Fitting a nanobody to a Rhizopogon kinase domain

This site mixes charged and oily side chains across helices and loops, so a binder faces the problem of covering hydrophobic surface without stranding charges away from water. The target is a protein kinase domain-containing protein from Rhizopogon, and the binder is a 116-residue nanobody. All structures and binding changes here come from computer prediction, with no laboratory measurement.

Target sequence: MILEFTTPSYLTTSIRGNIRWAAPELFEVPEDDDENEAAPLLSIECDIYSFGSITLQVLTCKVPYYNVKKDHVVLEQVIRGKKPEPPKELQIALVHWEFIERCWLSRSHRPTVGEVVVFVAREL

Starting nanobody: QLQLVESGGGLVQAGGSMRLSCAASGSISGSGMGWHRQAPGKQRELVAAIARGVPMYDDSVKGRFTISRDNTKNTVYLQMNSLKVEDTAVYYCARIGTVGDEREYWGQGTQVTVSS

Computed backbone of the complex, before any changes:
């Protein structure tokens, strides 16, 4: 499980296994960087995005982009900014859905860690 | 304004190999890139994509095709091995639009013909 932590190939493999939960900016490399050598820039905002997708999965029992079977198509949709959709027969409380959607906003507009903590505390 | 030009297509016998190249007129660093193909009478389909060093493939080509990129040459490659007649198509290189830049860029395509 914990092998080759110090190489870009490990980070690439980790992202590949988690594409359905990954923020789109993880696949954007600043113009000046070599994409094979740049670590994904890690940001709390990427984690907040993933929290939103995990919350959707927990509430619906379906993986993000459940309606898209092919992973390479999911990658294209993530890059384009398309967000996961809830299942057709879904009953998600509005307060939960609105928070999930906030997690998927542009990086600077996502909830803060403090807001996530409050959300979890209220809903657990 | 970004121009994409595919090359490397042609005629090859089944079981053979071929490498397609996609030269970009400007930087493609930081962009997701894809290879699509369109067989006669069929819809264009994404067969391989690469973003941030993560390649992903359609199941029909997984293990046979390899997508890669060289940002210093602004070029994306598709190495195609163990070619089958059903791989016959026009292959298109594309830059995938993003939230920050929704523009899509497509090449004019290169014909790949696999004969039995």
């Amino acid at each position: 499980m914990i092998l080759e932590f110090t190489t870009p190939s490990y980070l690439t493999t980790s992202i590949r296994g988690n594409i359905r939960w990954a923020a789109p900016e993880l696949f954007e490399v600043p113009e000046d960087d070599d994409e094979n050598e740049a670590a994904p820039l890690l940001s709390i905002e990427c984690d907040i995005y993933s929290f939103g997708s995990i919350t959707l999965q927990v509430l619906t029992c379906k993986v993000p982009y459940y309606n898209v079977k092919k992973d390479h198509v999911v990658l294209e949709q993530v890059i384009r900014g398309k967000k996961p959709e809830p299942p057709k027969e879904l009953q998600i409380a509005l307060v939960h859905w609105e928070f999930i959607e906030r997690c998927w906003l542009s990086r600077s507009h996502r909830p803060t860690v403090g807001e996530v903590v409050v959300f979890v505390a209220r809903e657990l | 304004q970004l121009q994409l030009v595919e090359s490397g297509g042609g005629l090859v016998q089944a079981g053979g190999s071929m490498r397609l190249s996609c030269a970009a007129s400007g930087s493609i660093s930081g962009s997701g890139m894809g290879w699509h193909r369109q067989a006669p009478g069929k819809q264009r389909e994404l067969v391989a994509a690469i973003a941030r060093g993560v390649p992903m493939y359609d199941d029909s080509v997984k293990g046979r095709f390899t997508i890669s990129r060289d940002n210093t040459k602004n070029t994306v490659y598709l190495q195609m091995n163990s070619l089958k007649v059903e791989d016959t198509a026009v292959y298109y290189c594309a830059r995938i639009g993003t939230v920050g830049d929704e523009r899509e860029y497509w090449g004019q395509g290169t014909q790949v013909t696999v004969s039995s």

Residues are numbered sequentially along each chain, not by an antibody scheme. Each trial starts from the best design so far and is compared with it.

Q: How does P55R+E104P affect the starting design?

A: It probably underperforms, and the start is kept. Beforehand, P55 in CDR2 only grazes target R16, while E104 in CDR3 lies against target R80 and forms a salt bridge with it. The variant cannot be placed reliably. Losing that charge pair may hurt, but the two swaps cannot be judged separately.

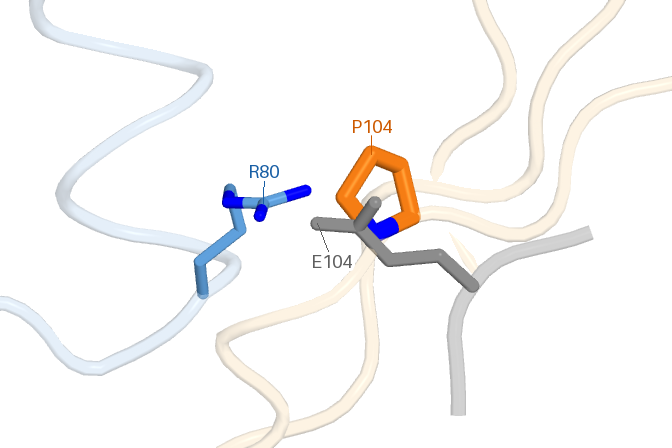
E104P beside target R80, with the old side chain gray, the new one orange and the target blue. The close-ups each come from a single predicted structure, whose polar contacts are dashed; only those that persist from model to model count as bonds in the text.

Q: After G100R, does binding go down?

A: No, predicted binding rises sharply, and the swap is carried forward. The CDR3 glycine has no steady partner, whereas arginine reaches target E28 and makes a salt bridge. Binder N71 also gains a hydrogen bond to target E31. These contacts may help in this pose, though they need not explain the whole gain.

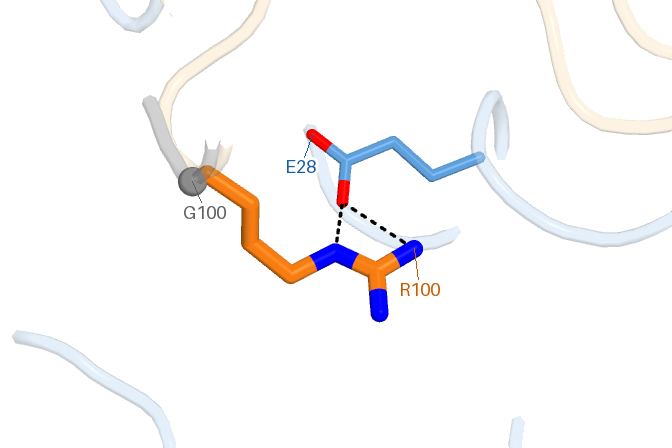
G100R beside target E28.

Q: Would G30R+I96N bind less well than the best design so far?

A: Yes, far less well by prediction. G30 in CDR1 skims target F27 through P30, and I96 in CDR3 rests against target E76, I79 and R80. No dependable pose emerges after the swaps. Crowding by arginine or lost hydrophobic packing could be responsible.

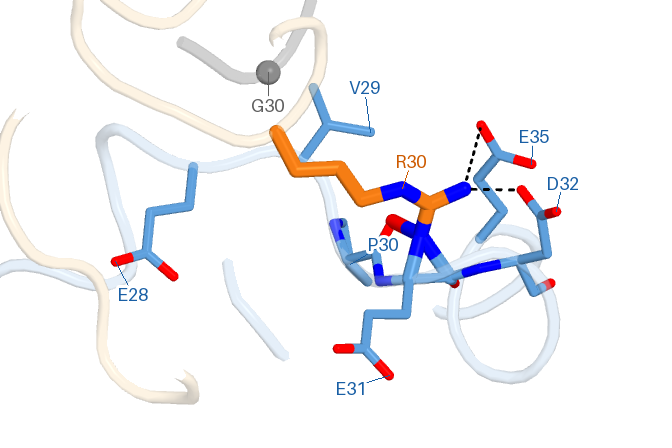
G30R with target E28, V29, P30, E31, D32 and E35.

Q: With S29L+I96Y, is binding increased, decreased or unchanged?

A: Greatly decreased, in the prediction. S29 in CDR1 only brushes target P30, E31 and D32, while I96 sits against the target helix bearing I79. The variant has no trustworthy placement. Tyrosine may be too bulky there, although the leucine could also contribute.

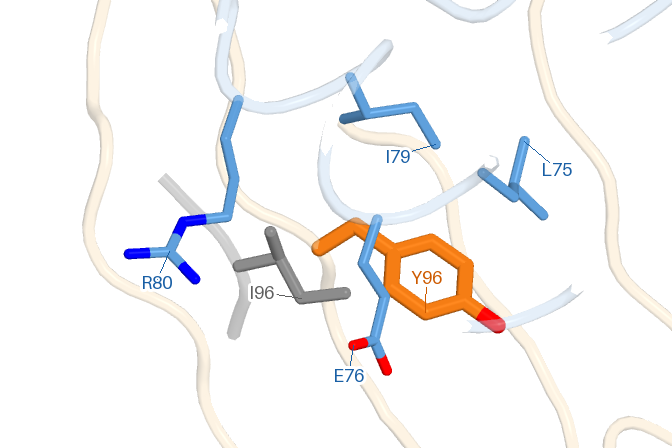
I96Y with target L75, E76, I79 and R80.

Q: How does P55A compare with the best design so far?

A: It probably outperforms it, and is adopted. Proline has no lasting contact here, but the alanine backbone hydrogen-bonds to target R16. Binder R52 gains a hydrogen bond to the backbone of target E28, and binder V54 meets target F27, while binder N71 lets go of target E31. Removing the proline ring may let CDR2 settle more closely, given a small replacement.

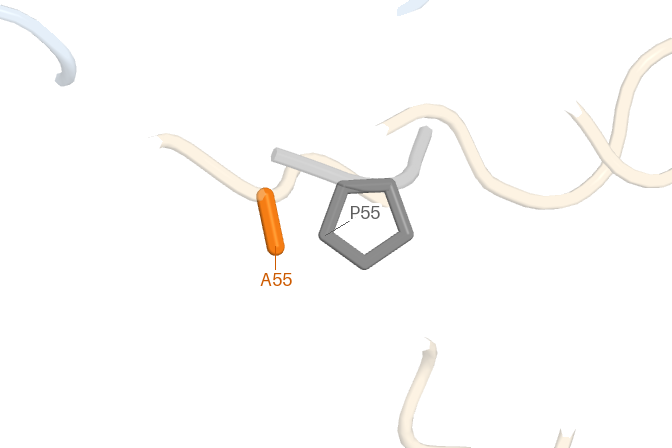
P55A, with no target residue near enough to draw.

Q: Does binding fall after S29I?

A: No, it is predicted to stay level, so serine remains. Serine grazes target V29, whereas isoleucine leans on target E35, which also gains a salt bridge from binder R69 and a hydrogen bond from binder N71. Extra contacts with this acidic loop seem to add little.

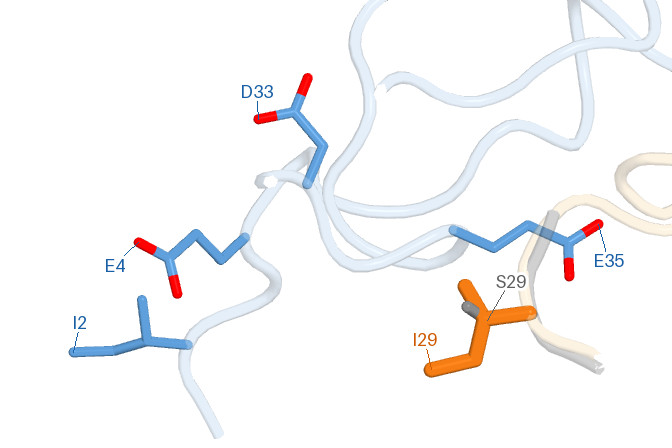
S29I with target I2, E4, D33 and E35.

Q: Would T98S+R100E bind less well?

A: No, it is expected to bind about as well, and neither swap is kept. Binder position 98 skims target E28, I79 and R80 either way. R100 by now only brushes target E28, P30 and E31, and glutamate puts a like charge near E28. Binder V99 gains packing with target P24, while binder A55 loses its bond to target R16. Tolerance of this reversal suggests that a positive charge at 100 is dispensable here.

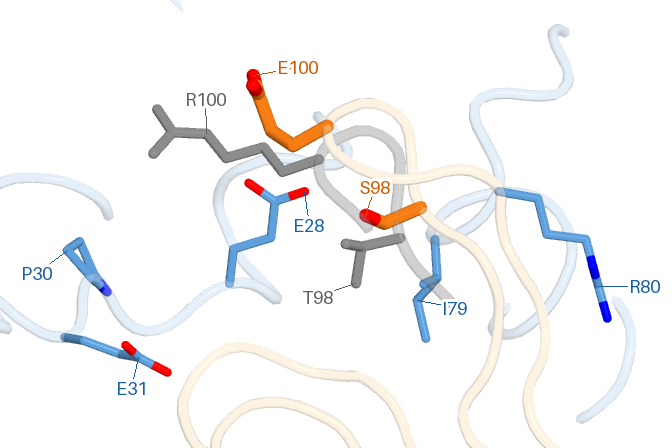
T98S+R100E with target E28, P30, E31, I79 and R80.

Q: Does A51D+R52G increase binding, decrease it or leave it unchanged?

A: Predicted binding is greatly decreased. In CDR2, A51 nestles against target F27 and I79, while R52 lies on target F27 and L41 and hydrogen-bonds to the E28 backbone. The variant finds no convincing pose. Aspartate brings charge to an oily patch and glycine removes a long side chain, so either could do the damage.

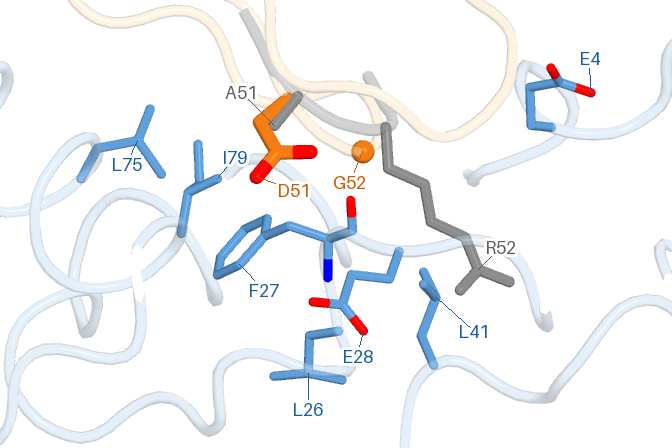
A51D+R52G laid onto the earlier design's pose, with target residues including F27, E28, L41 and I79.

Q: What does V54W do to the design?

A: It probably weakens it, so valine stays. This CDR2 valine fits among target T12, I15, R16 and F27. Tryptophan touches I19 and F27 instead, and binder A55 and M56 both lose contact with target R16. The large ring may push the loop out of its seat.

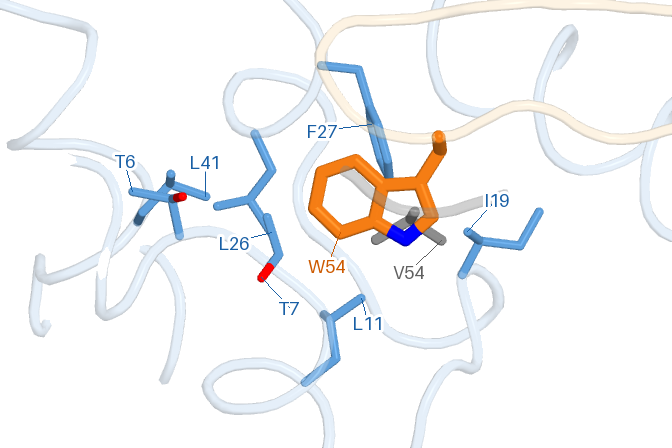
V54W with target residues including I19, L26, F27 and L41.

Q: After I96Q, does binding drop?

A: Yes, predicted binding drops steeply. Isoleucine touches target E76, I79 and R80, but glutamine keeps only E76, and binder E104 stops packing against R80. New contacts from binder L46 to target V73 and from binder V99 to the target I79 backbone do not compensate. This lone swap suggests that the helix face favors branched hydrocarbon, consistent with the paired trials carrying asparagine and tyrosine here.

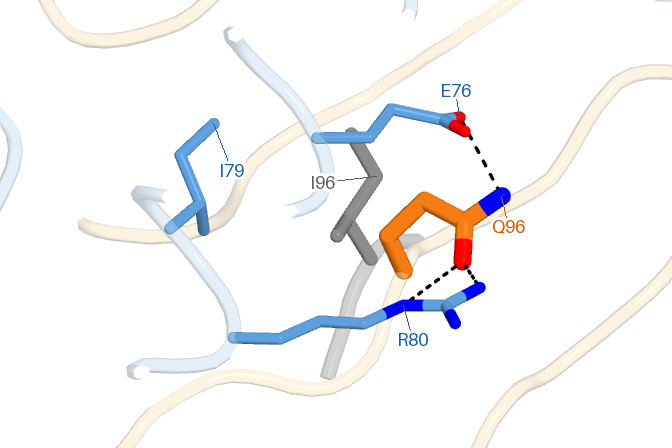
I96Q with target E76, I79 and R80.

Q: Would R100Y+E104D hold the target less well?

A: No, about as well by prediction, and the pair is set aside. Tyrosine, like the arginine before it, only grazes target E28. Aspartate keeps the salt bridge to target R80, giving up both glutamate's packing there and its closeness to the negative target E76. The charge at 104 may matter more than its reach.

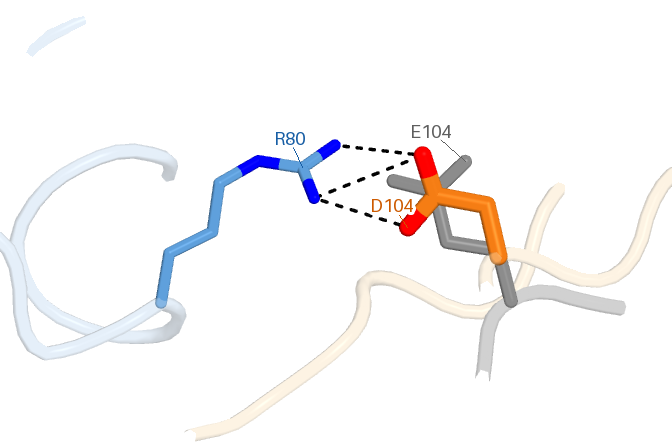
E104D beside target R80.

Q: Is binding increased, decreased or unchanged by G97I?

A: Decreased, as modelled. The CDR3 glycine lightly touches target I79 and R80. Isoleucine presses on R80, but binder A51 loses target I79, and binder A55 and M56 lose target R16. Bulk in CDR3 may shift CDR2 away from its partners.

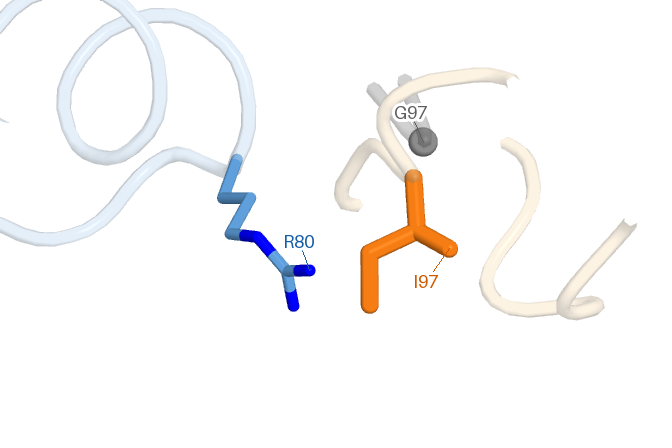
G97I beside target R80.

Q: How does R52K measure up to the best design so far?

A: It probably matches it, so arginine is retained. Arginine contacts target F27, L41 and the E28 backbone, whereas lysine lies against target V29 and E31. Binder R69 and N71 also engage E31, while binder V54 loses target T12 and binder A55 loses target R16. The gains and losses may offset each other.

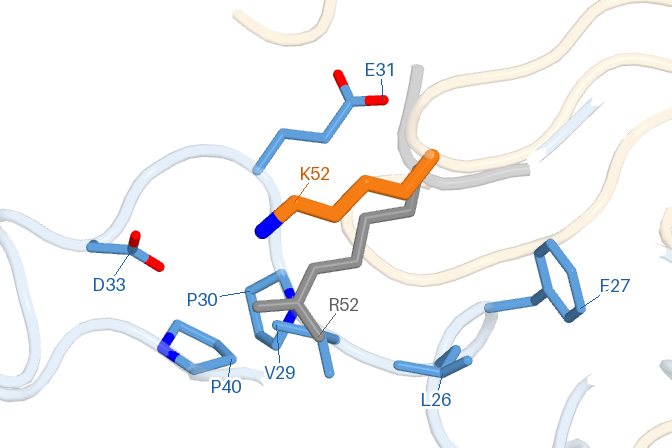
R52K with target residues including L26, F27, V29 and E31.

Q: Does binding weaken after M56E?

A: No, computed binding holds level, and methionine stays. It spans target R16, I19, D71, H72 and L75 from CDR2. Glutamate keeps all but R16, though its charge sits near D71. Binder D58 and T98 gain contacts as R52, V54 and A55 lose some. A long, flexible side chain may be most of what this spot requires.

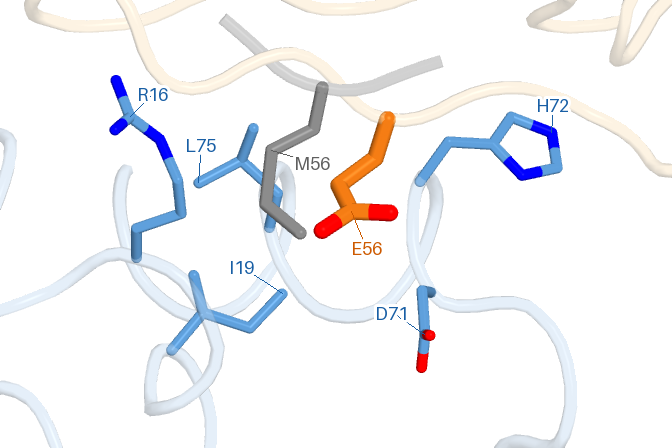
M56E with target R16, I19, D71, H72 and L75.

Q: Would the D58Y variant bind less well?

A: Yes, it is predicted to bind far less well. This CDR2 aspartate forms a salt bridge with target K70 and rests against target H72. With tyrosine, no reliable complex is found. The lost charge pair, the added bulk or both may explain it.

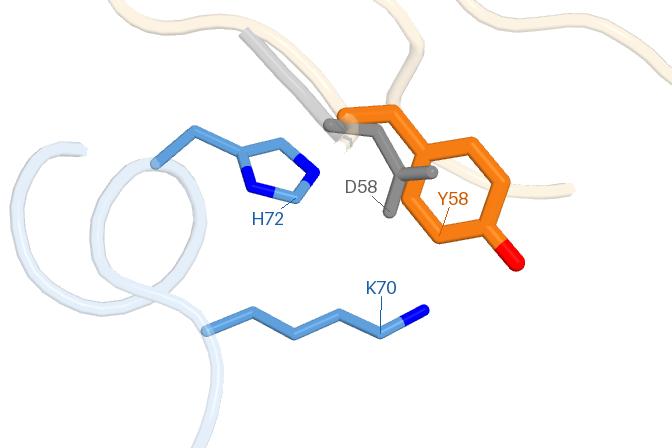
D58Y laid onto the earlier design's pose, with target K70 and H72.

Q: Does G32P+Y57V leave binding increased, decreased or unchanged?

A: Increased, by prediction, and both swaps are carried forward. In CDR1, proline settles against target I79, which glycine scarcely reaches. In CDR2, position 57 just brushes target H72 before and after. Binder D58 adds packing with target K70 and a hydrogen bond to H72, and binder T98 bonds to target E28, while binder R52 loses its bond to that residue's backbone. Proline may cover oily surface and stiffen its loop, but neither swap can be credited alone.

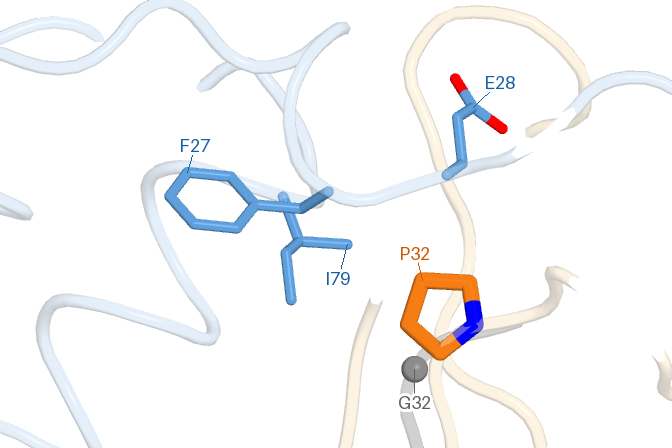
G32P with target F27, E28 and I79.

Q: How does G53A affect the binder?

A: It probably performs about the same, so glycine remains. This CDR2 glycine skims target T12 and I15, and alanine's methyl rests on T12. Binder V99 gains a backbone hydrogen bond with target I79. The contacts do not explain why these additions bring no benefit.

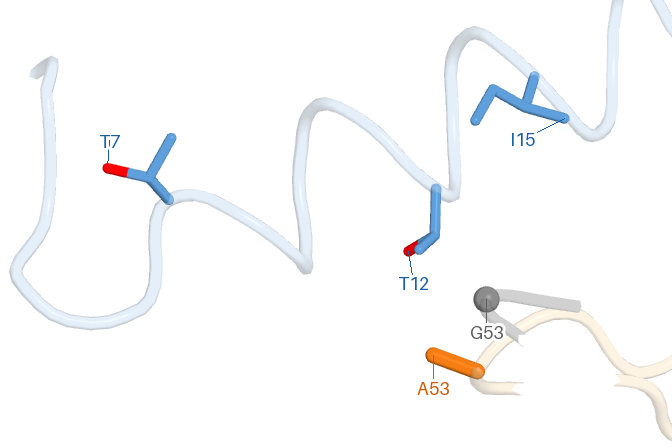
G53A with target T7, T12 and I15.

The best design overall carries G32P+P55A+Y57V+G100R. It is predicted to bind far better than the start, with a confidently modelled interface.

Final nanobody: QLQLVESGGGLVQAGGSMRLSCAASGSISGSPMGWHRQAPGKQRELVAAIARGVAMVDDSVKGRFTISRDNTKNTVYLQMNSLKVEDTAVYYCARIGTVRDEREYWGQGTQVTVSS

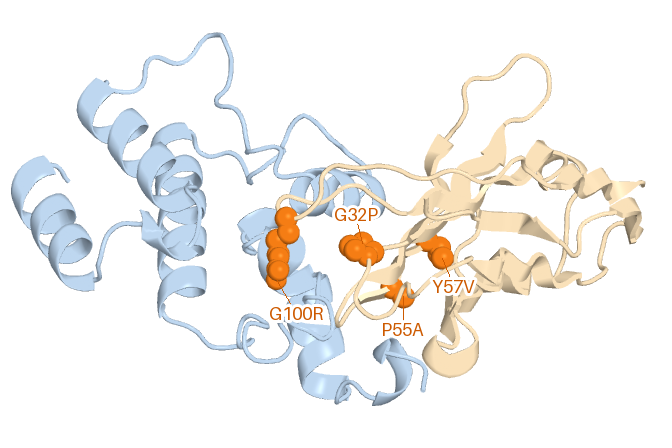
The whole final complex, with the target pale blue, the binder pale orange and side chains that differ from the start as orange spheres.

The predictions favor a close fit along the target stretch from K70 to R80. Binder position 96 does best with branched, hydrophobic isoleucine against target E76, I79 and R80. Acidic side chains at binder 58 and 104 pair with target K70 and R80, respectively. Framework L46 lies on target H72 and E76, and binder P32, favored together with V57, helps cover target I79.

Around target R16 and F27, the predictions favor compact side chains at binder 51, 54 and 55, a long basic one at 52 and a long flexible one at 56. At binder 100, arginine is strongly preferred to glycine, yet glutamate and tyrosine hold level in paired swaps, so having a side chain may matter more than its charge. The things to avoid, by these predictions, are a polar residue at 96, bulk at 54 or 97, tyrosine at 58, and an acid at 51 combined with glycine at 52.